# A minibinder against a response regulator domain from Ignavibacteria

A phenylalanine set on a helix, among leucines and charged side chains, is the most distinctive residue of this site. The target is a response regulatory domain-containing protein from unclassified Ignavibacteria, and the binder has 88 residues. All structures and binding outcomes described here are computational estimates, and none has been measured.

Target: MNILIVDDSPQIRINLKKFLSEIKGINVSGEAESSGDAVELINKIKPELIILDVELKNSSGFDVLKYVKKNMHSIVIMFTNHSSGYKNKAQAERADFFFDKTTELDKLLTTIKDLI

Starting binder: MNLVEFYDKLLKAKKPLSPEDLEEIKKQVDEVIENGGIEEIAKGLLLLTKYYFYLVDNDKPGAEEIQEEVDKLFDRLQEAKKEEEAKQ

In silico complex, binder last:
């Protein structure tokens, strides 16, 4: 299962990759820091799953979510710092999952394992 | 106070990292590395990484020091897994 990580922090992506390396059957096929770079990579690598932050470099993860839901079949897991305000919008825009970085890393990992 | 209780307090309170908190984290990490099995090491790594994500995304001081402890737990986890495989 090919995974794209979209987050504007290299430090967060490095640590996510450490945990993902413990899961058999997945491969992190790319990384992006902005919505534009993410859409470009999505078209090139056609990831099966996207881990997507809302707050990106000069852009919004919701732009990526809208693009994917219109054009692709990828599973989108929103993985973001914190806000009850984003959860309702993520549901309205049909994110497959929504998890908080500071409290729900366990749920992210379990969900990915279950999707293999 | 155990590792779970300590990190739950820090994450829930959203406290900045004090020097005293850092010293306690280092002590607990060292104890887990010395005395913990694979499951205890992996749990500590997960909890500390969640706190690290809080510090990084909120531009709080102490993230670099916590990353050092995360790296120690990760390296120990890989070593412990290799030791377990070698016994089989």
């Amino acid at each position: 299962m090919n995974i794209l990580i979209v987050d504007d922090s290299p430090q967060i992506r490095i640590n996510l990759k450490k945990f993902l390396s413990e899961i058999k059957g997945i491969n992190v096929s790319g990384e992006a820091e902005s919505s534009g770079d993410a859409v470009e990579l999505i078209n090139k690598i056609k990831p099966e799953l996207i881990i997507l932050d809302v707050e990106l470099k000069n852009s919004s993860g919701f732009d990526v979510l809208k693009y994917v839901k219109k054009n692709m079949h990828s599973i989108v897991i929103m993985f973001t710092n914190h806000s009850s305000g984003y959860k309702n919008k993520a549901q309205a825009e049909r994110a497959d999952f929504f998890f908080d970085k500071t409290t729900e890393l366990d749920k992210l990992l379990t969900t990915i394992k279950d999707l293999i | 106070m155990n590792l779970v209780e300590f990190y739950d307090k820090l994450l829930k309170a959203k406290k900045p990292l004090s020097p005293e908190d850092l010293e306690e984290i280092k002590k607990q990490v060292d104890e887990v590395i010395e005395n913990g099995g694979i499951e205890e090491i992996a749990k500590g790594l997960l909890l500390l990484t969640k706190y690290y994500f809080y510090l990084v995304d909120n531009d709080k001081p102490g993230a670099e020091e916590i990353q050092e402890e995360v790296d120690k737990l990760f390296d120990r986890l890989q070593e412990a897994k290799k030791e377990e495989e070698a016994k089989q």

That phenylalanine is the target's F19. Binder helix 3 covers it and reaches the target's I12, L16, F79, L105 and the loop from K101 to T103. Binder helix 4 runs past the target's polar N15, K18 and E22. Each candidate introduces one or more replacements into the template, the best binder so far, and is compared with it.

1. Due to L46W/K50V/Q67N/K81R, the predicted interaction is undermined. In the template, binder L46 rests on the target's F19, L105 and D106, while binder K50 pairs with D106. Binder Q67 and K81 make polar contacts with target N15 and E22. The candidate cannot be placed reliably, so crowding by tryptophan and loss of the lysine's charge are only possible explanations. The starting binder remains the template.

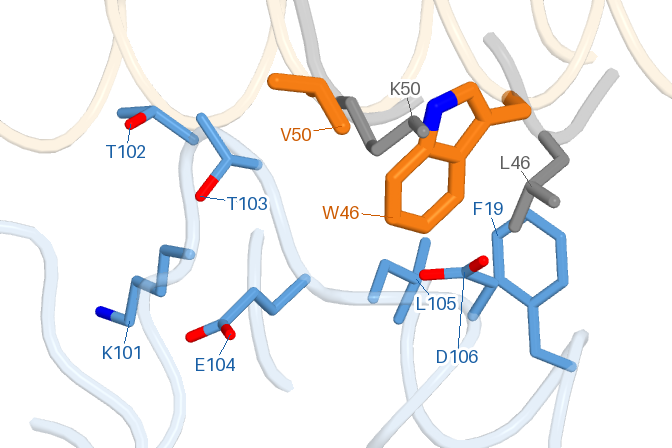
K50V and L46W near target F19, L105 and D106, with old side chains gray, new ones orange and target residues blue. These views use one predicted model apiece and draw its polar contacts as dashes; the discussion ignores those that don't recur across predictions.

2. Result for K50S/F53R/Q67V/F74W. Predicted outcome: a large loss of affinity. Binder F53 ordinarily sits among the target's I12, N15, L16, F79, K101 and L105, a largely nonpolar pocket that probably suits arginine poorly. The other replacements alter residues that meet the target's D106, N15 and K18. With no dependable model of the complex, the cause stays unresolved.

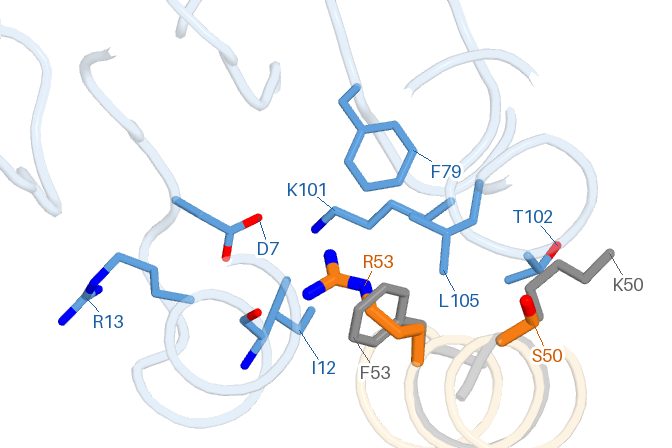
F53R and K50S laid onto the earlier pose, near target I12, F79, K101 and L105.

3. It seems that K81R, when placed in the template, is inconsequential for predicted binding. On binder helix 4, arginine forms a salt bridge with the target's E22 just as lysine does. Either cation apparently serves, and the template keeps lysine.

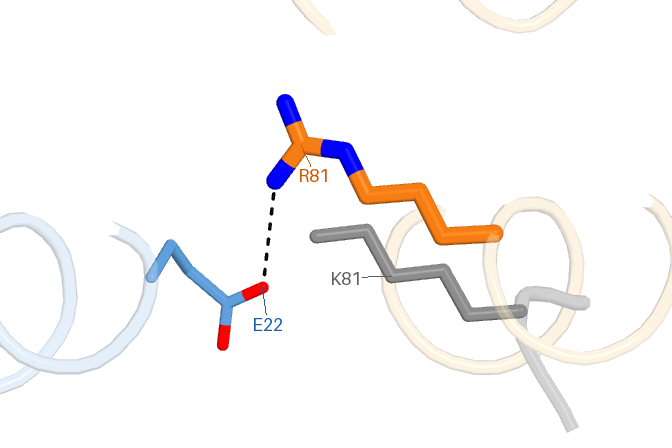
K81R beside target E22.

4. With I38L/L46K/D57L/Q67K, the modelled interaction is essentially undisturbed. Binder D57 has a salt bridge to the target's K101 but lies close to the target's acidic D53. Leucine removes both attraction and repulsion and touches target I12, so the effects may cancel. The new binder lysines, K46 and K67, approach like charges at target K113 and K18, and binder position 38 has no steady contact. Nothing is carried forward.

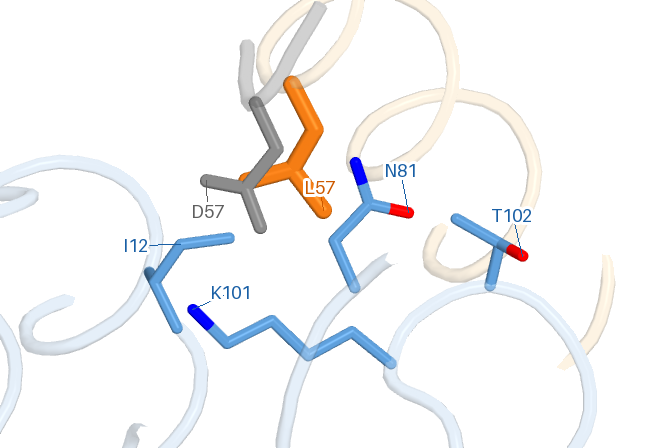
D57L among target I12, N81, K101 and T102.

5. Result for Y52N. Predicted outcome: a gain of affinity. The tyrosine on binder helix 3 lies against the target's Q11 and N15. Asparagine instead forms a hydrogen bond to N15, and binder Q67 gains one to Q11. A small amide plausibly complements these two target amides better than a bulky ring does. This candidate becomes the template.

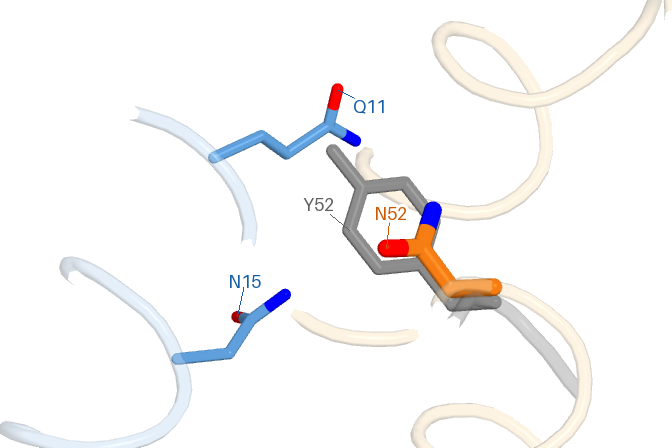
Y52N beside target Q11 and N15.

6. L45A/L46K appears inconsequential for predicted binding. Alanine at binder position 45 almost loses touch with the target's F19. Lysine at 46 still lies along target F19 and L105 and adds a salt bridge to D106, which may offset the lost packing. The template keeps both leucines.

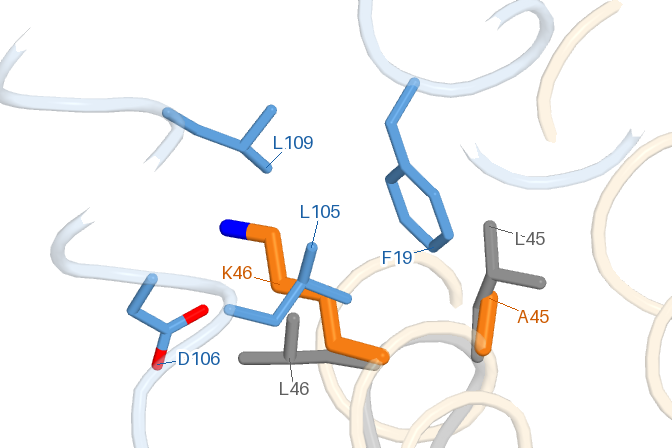
L46K and L45A near target F19, L105, D106 and L109.

7. Under T49V, the predicted interaction is undisturbed. Valine has nearly the shape of threonine, preserves the contacts with the target's F19 and L105, and also touches N15. Branched shape seems to matter more than the hydroxyl at this position in binder helix 3. Threonine stays.

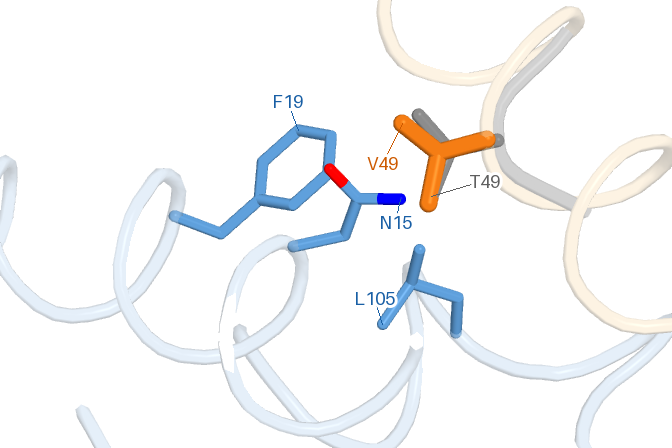
T49V against target N15, F19 and L105.

8. Result for K50Q. Predicted outcome: a gain of affinity. In the current template, binder K50 lies along the target's T102, T103 and L105, without its original salt bridge to D106. Glutamine keeps that packing and adds hydrogen bonds to the backbone of T102 and L105. Its amide can both donate and accept, which probably suits the exposed main chain where this loop enters a helix. Binder L46 loses contact with target F19, but Q50 joins the template.

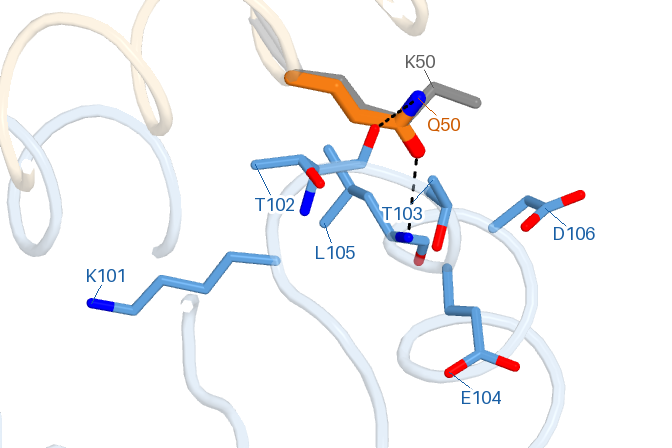
K50Q beside the target segment from K101 to D106.

9. It seems that L46F/F53Y/Y54E/K81I is strongly unfavorable to predicted binding. The candidate enlarges the binder residue on target L105, adds a hydroxyl to the ring in the pocket, puts an acid near target N81 and T102, and removes the partner of target E22. Burying the hydroxyl could be costly, but no trustworthy pose emerges to test the idea. The template stands.

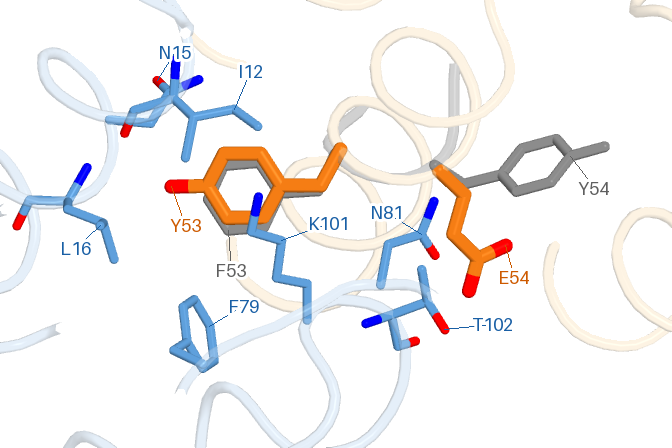
F53Y and Y54E laid onto the earlier pose, near target I12, F79, N81 and K101.

10. Due to K14R/L46I/E64D/Q78V, the predicted interaction is reinforced. Binder I46 regains the target's F19 while holding L105 and D106, and binder Q50 adds a hydrogen bond to the backbone of target E104. Binder V78 rests on target E22 where glutamine formed a hydrogen bond, and the salt bridge from binder K81 disappears. Binder R14, in a loop, and D64 only graze the target. A better seat for helix 3 may explain the gain, though no replacement is isolated. All four are carried forward.

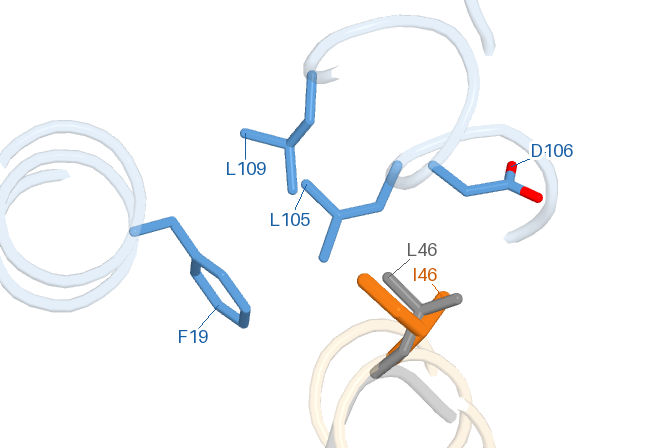
L46I against target F19, L105, D106 and L109.

11. Result for I46F/D57T/A63S/V70H. Predicted outcome: a large loss of affinity. Binder F46 extends to the target's L109, but binder Q50 loses its bond to the backbone of target T102, and binder T57 cannot pair with target K101. On helix 4, binder S63 retains a backbone bond to target Q11 and H70 makes only glancing contact. Since candidate 4 tolerates losing D57, the missing salt bridge is unlikely to be the whole explanation. None is kept.

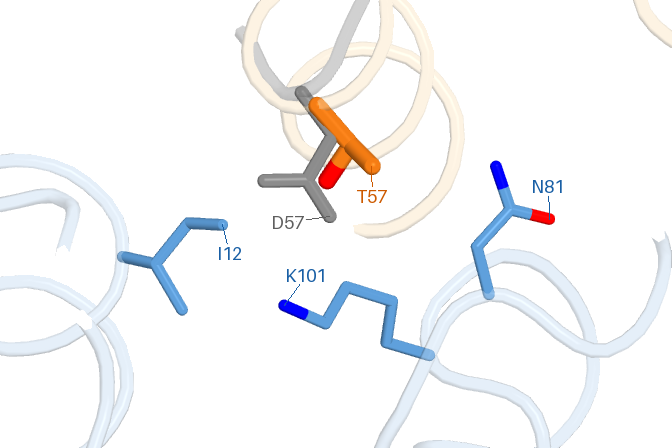
D57T near target I12, N81 and K101.

12. F53Q, when placed in the template, seems strongly unfavorable to predicted binding. Glutamine touches the target's I12 and bonds to the backbone of K101, but gives up the ring's contacts with N15, L16, F79 and L105. This lone replacement suggests that a hydrogen bond cannot repay the loss of nonpolar filling in the pocket. Phenylalanine stays.

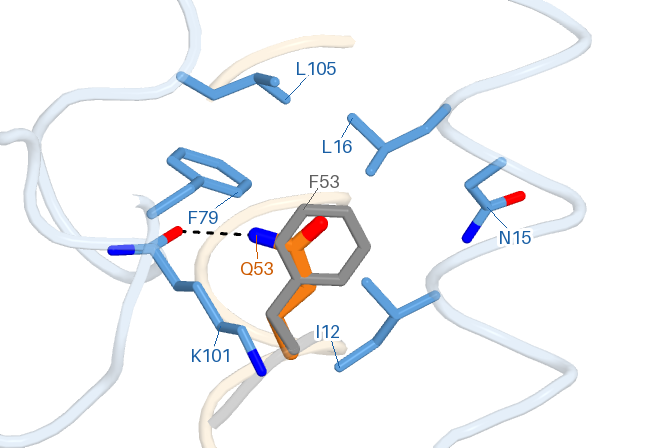
F53Q among target I12, L16, F79, K101 and L105.

13. Due to F53R/F74Y, the predicted interaction is severely undermined, and no reliable pose is found. Binder F74, which lies on the target's K18 and E22, gains only a hydroxyl. Arginine at binder position 53 is the likelier cause, since it would bring a positive charge into the pocket beside target K101, although the pair does not isolate it. The template is unchanged.

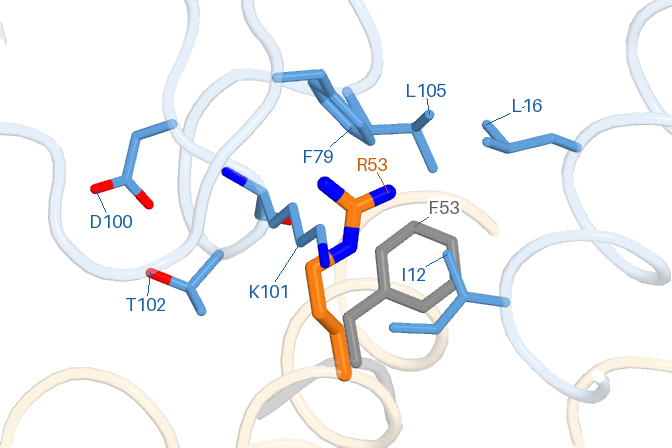
F53R laid onto the earlier pose, near target I12, L16, F79 and K101.

14. Result for Y7L/V70M. Predicted outcome: a gain of affinity. Valine at binder position 70 scarcely reaches the target's N15, whereas the longer, flexible methionine settles against it. In binder helix 1, leucine gives up the tyrosine's faint contact with target T102 and T103. Closer packing on N15 is a plausible reason for the gain, but an indirect effect of L7 is also possible. Both enter the template.

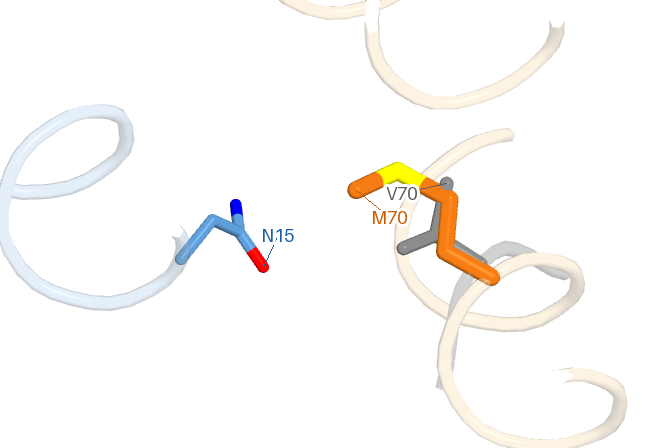
V70M beside target N15.

15. It seems that V56I is inconsequential for predicted binding. Isoleucine on binder helix 3 covers the same target residues as valine, Q11 and I12, while binder R14 loses a hydrogen bond to target T102. The extra carbon apparently fits without benefit, and valine is retained.

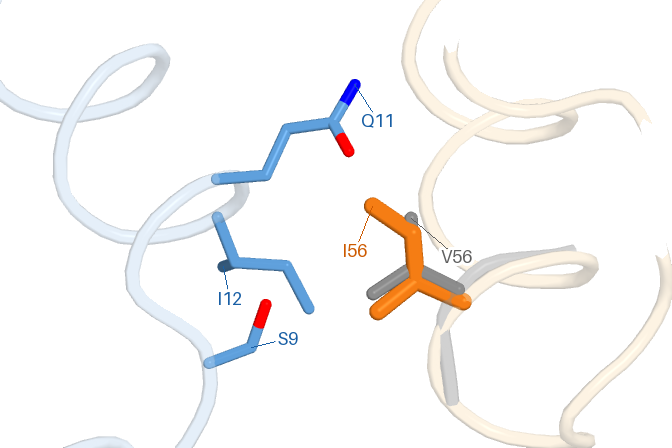
V56I near target S9, Q11 and I12.

16. With I46T/D64E/M70R/D71F, the modelled interaction is severely undermined. Binder T46 forms a hydrogen bond to the target's D106 but no longer covers F19 or L105. Binder F71 trades a salt bridge with target K18 for simple packing. Binder R70 bonds to target N15, and E64 stays peripheral. The new hydrogen bonds probably fail to make up for the lost nonpolar cover and ion pair. The template stands.

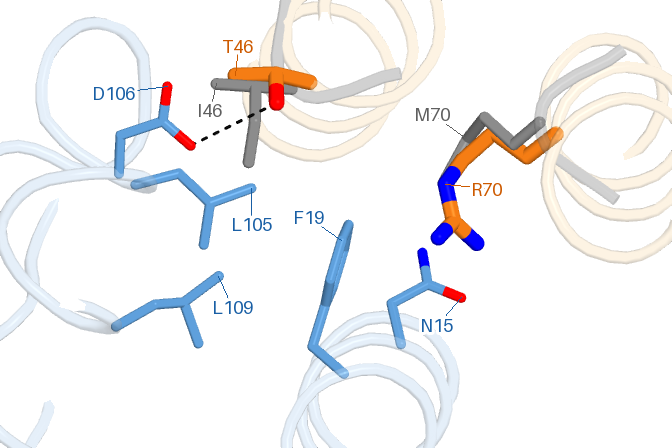
I46T and M70R near target N15, F19, L105 and D106.

17. Result for Q50S/V56H. Predicted outcome: a large loss of affinity. Serine at binder position 50 still touches the target's T102, but seems too short for glutamine's bonds to the backbone of T102, E104 and L105. Binder H56 keeps target Q11 and loses I12. Either change could contribute, and neither is kept.

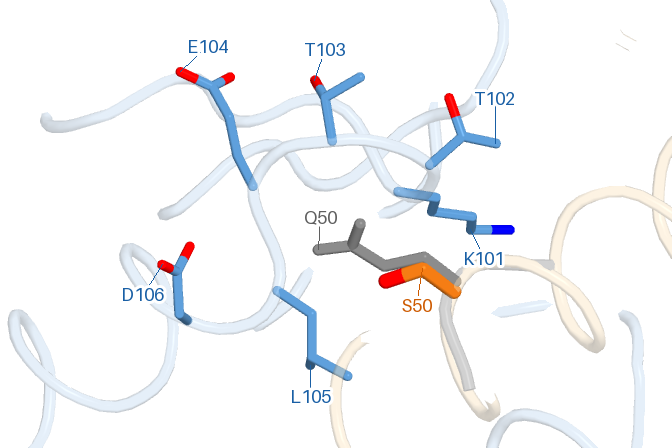
Q50S beside the target segment from K101 to D106.

18. F53W appears unfavorable to predicted binding. Tryptophan meets the same pocket residues as phenylalanine, yet binder I46 loses contact with target D106, and binder V56 and A63 lose target Q11. The larger ring may hold the surrounding surfaces apart. The penalty is milder than for glutamine, but phenylalanine again stays.

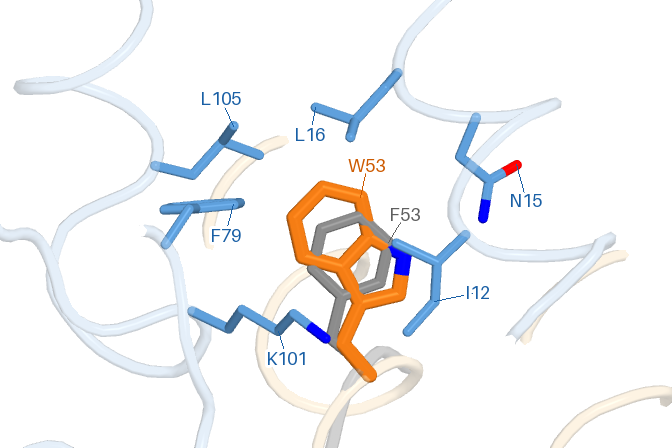
F53W among target I12, N15, L16, F79, K101 and L105.

19. Due to V56H/F74D, the predicted interaction is severely undermined. Binder F74 lies across the target's K18, F19 and E22, whereas aspartate makes no steady contact. Binder H56 touches both target Q11 and I12 this time, and binder K81 regains its salt bridge with target E22. Removing the aromatic cover is a likely cause, although V56H also occurs in candidate 17 and may share the responsibility. The template is retained.

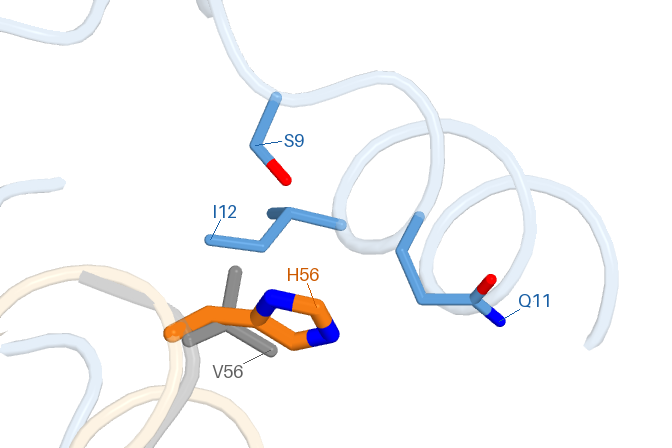
V56H near target S9, Q11 and I12.

The best design is candidate 14, which carries Y7L/K14R/L46I/K50Q/Y52N/E64D/V70M/Q78V. Its interface is modelled with confidence, and it is predicted to bind far better than the starting binder.

Final binder: MNLVEFLDKLLKARKPLSPEDLEEIKKQVDEVIENGGIEEIAKGLILLTQYNFYLVDNDKPGADEIQEEMDKLFDRLVEAKKEEEAKQ

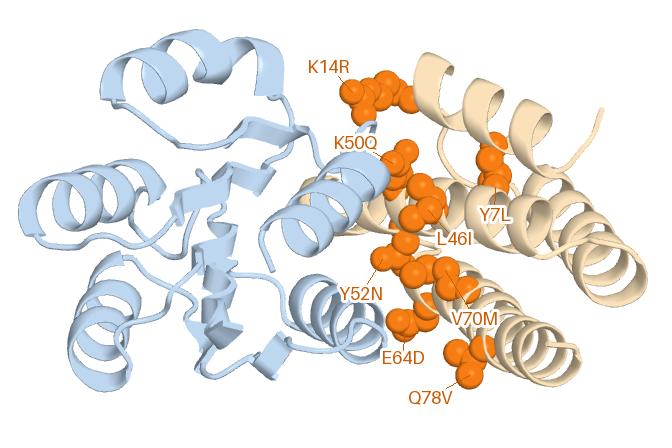
The final complex, with the target pale blue, the binder pale orange and side chains that differ from the start as orange spheres.

The predictions favor a binder anchored by phenylalanine at position 53, in the pocket lined by the target's I12, L16, F79 and L105. They also favor glutamine at binder position 50, long enough to bond to the target backbone from T102 to L105. Around the target's F19, the best design uses binder L45, I46, T49 and F74, with valine an equal alternative at 49. Valine or isoleucine at binder position 56 covers target I12.

Along the target's polar edge, the models prefer asparagine to tyrosine at binder position 52, even though it makes no steady contact in the final complex. Binder Q67 bonds to target Q11 and N15, and M70 rests on N15. Binder D57 and D71 pair with target K101 and K18, though D57 also sits near target acids and appears replaceable.

The clearest things to avoid, by these predictions, are a polar side chain or a larger ring at binder position 53. Candidates with an aromatic residue or threonine at 46, a shortened side chain at 50, histidine at 56 or aspartate at 74 also fare worse, but always alongside other replacements, so those cautions are less certain.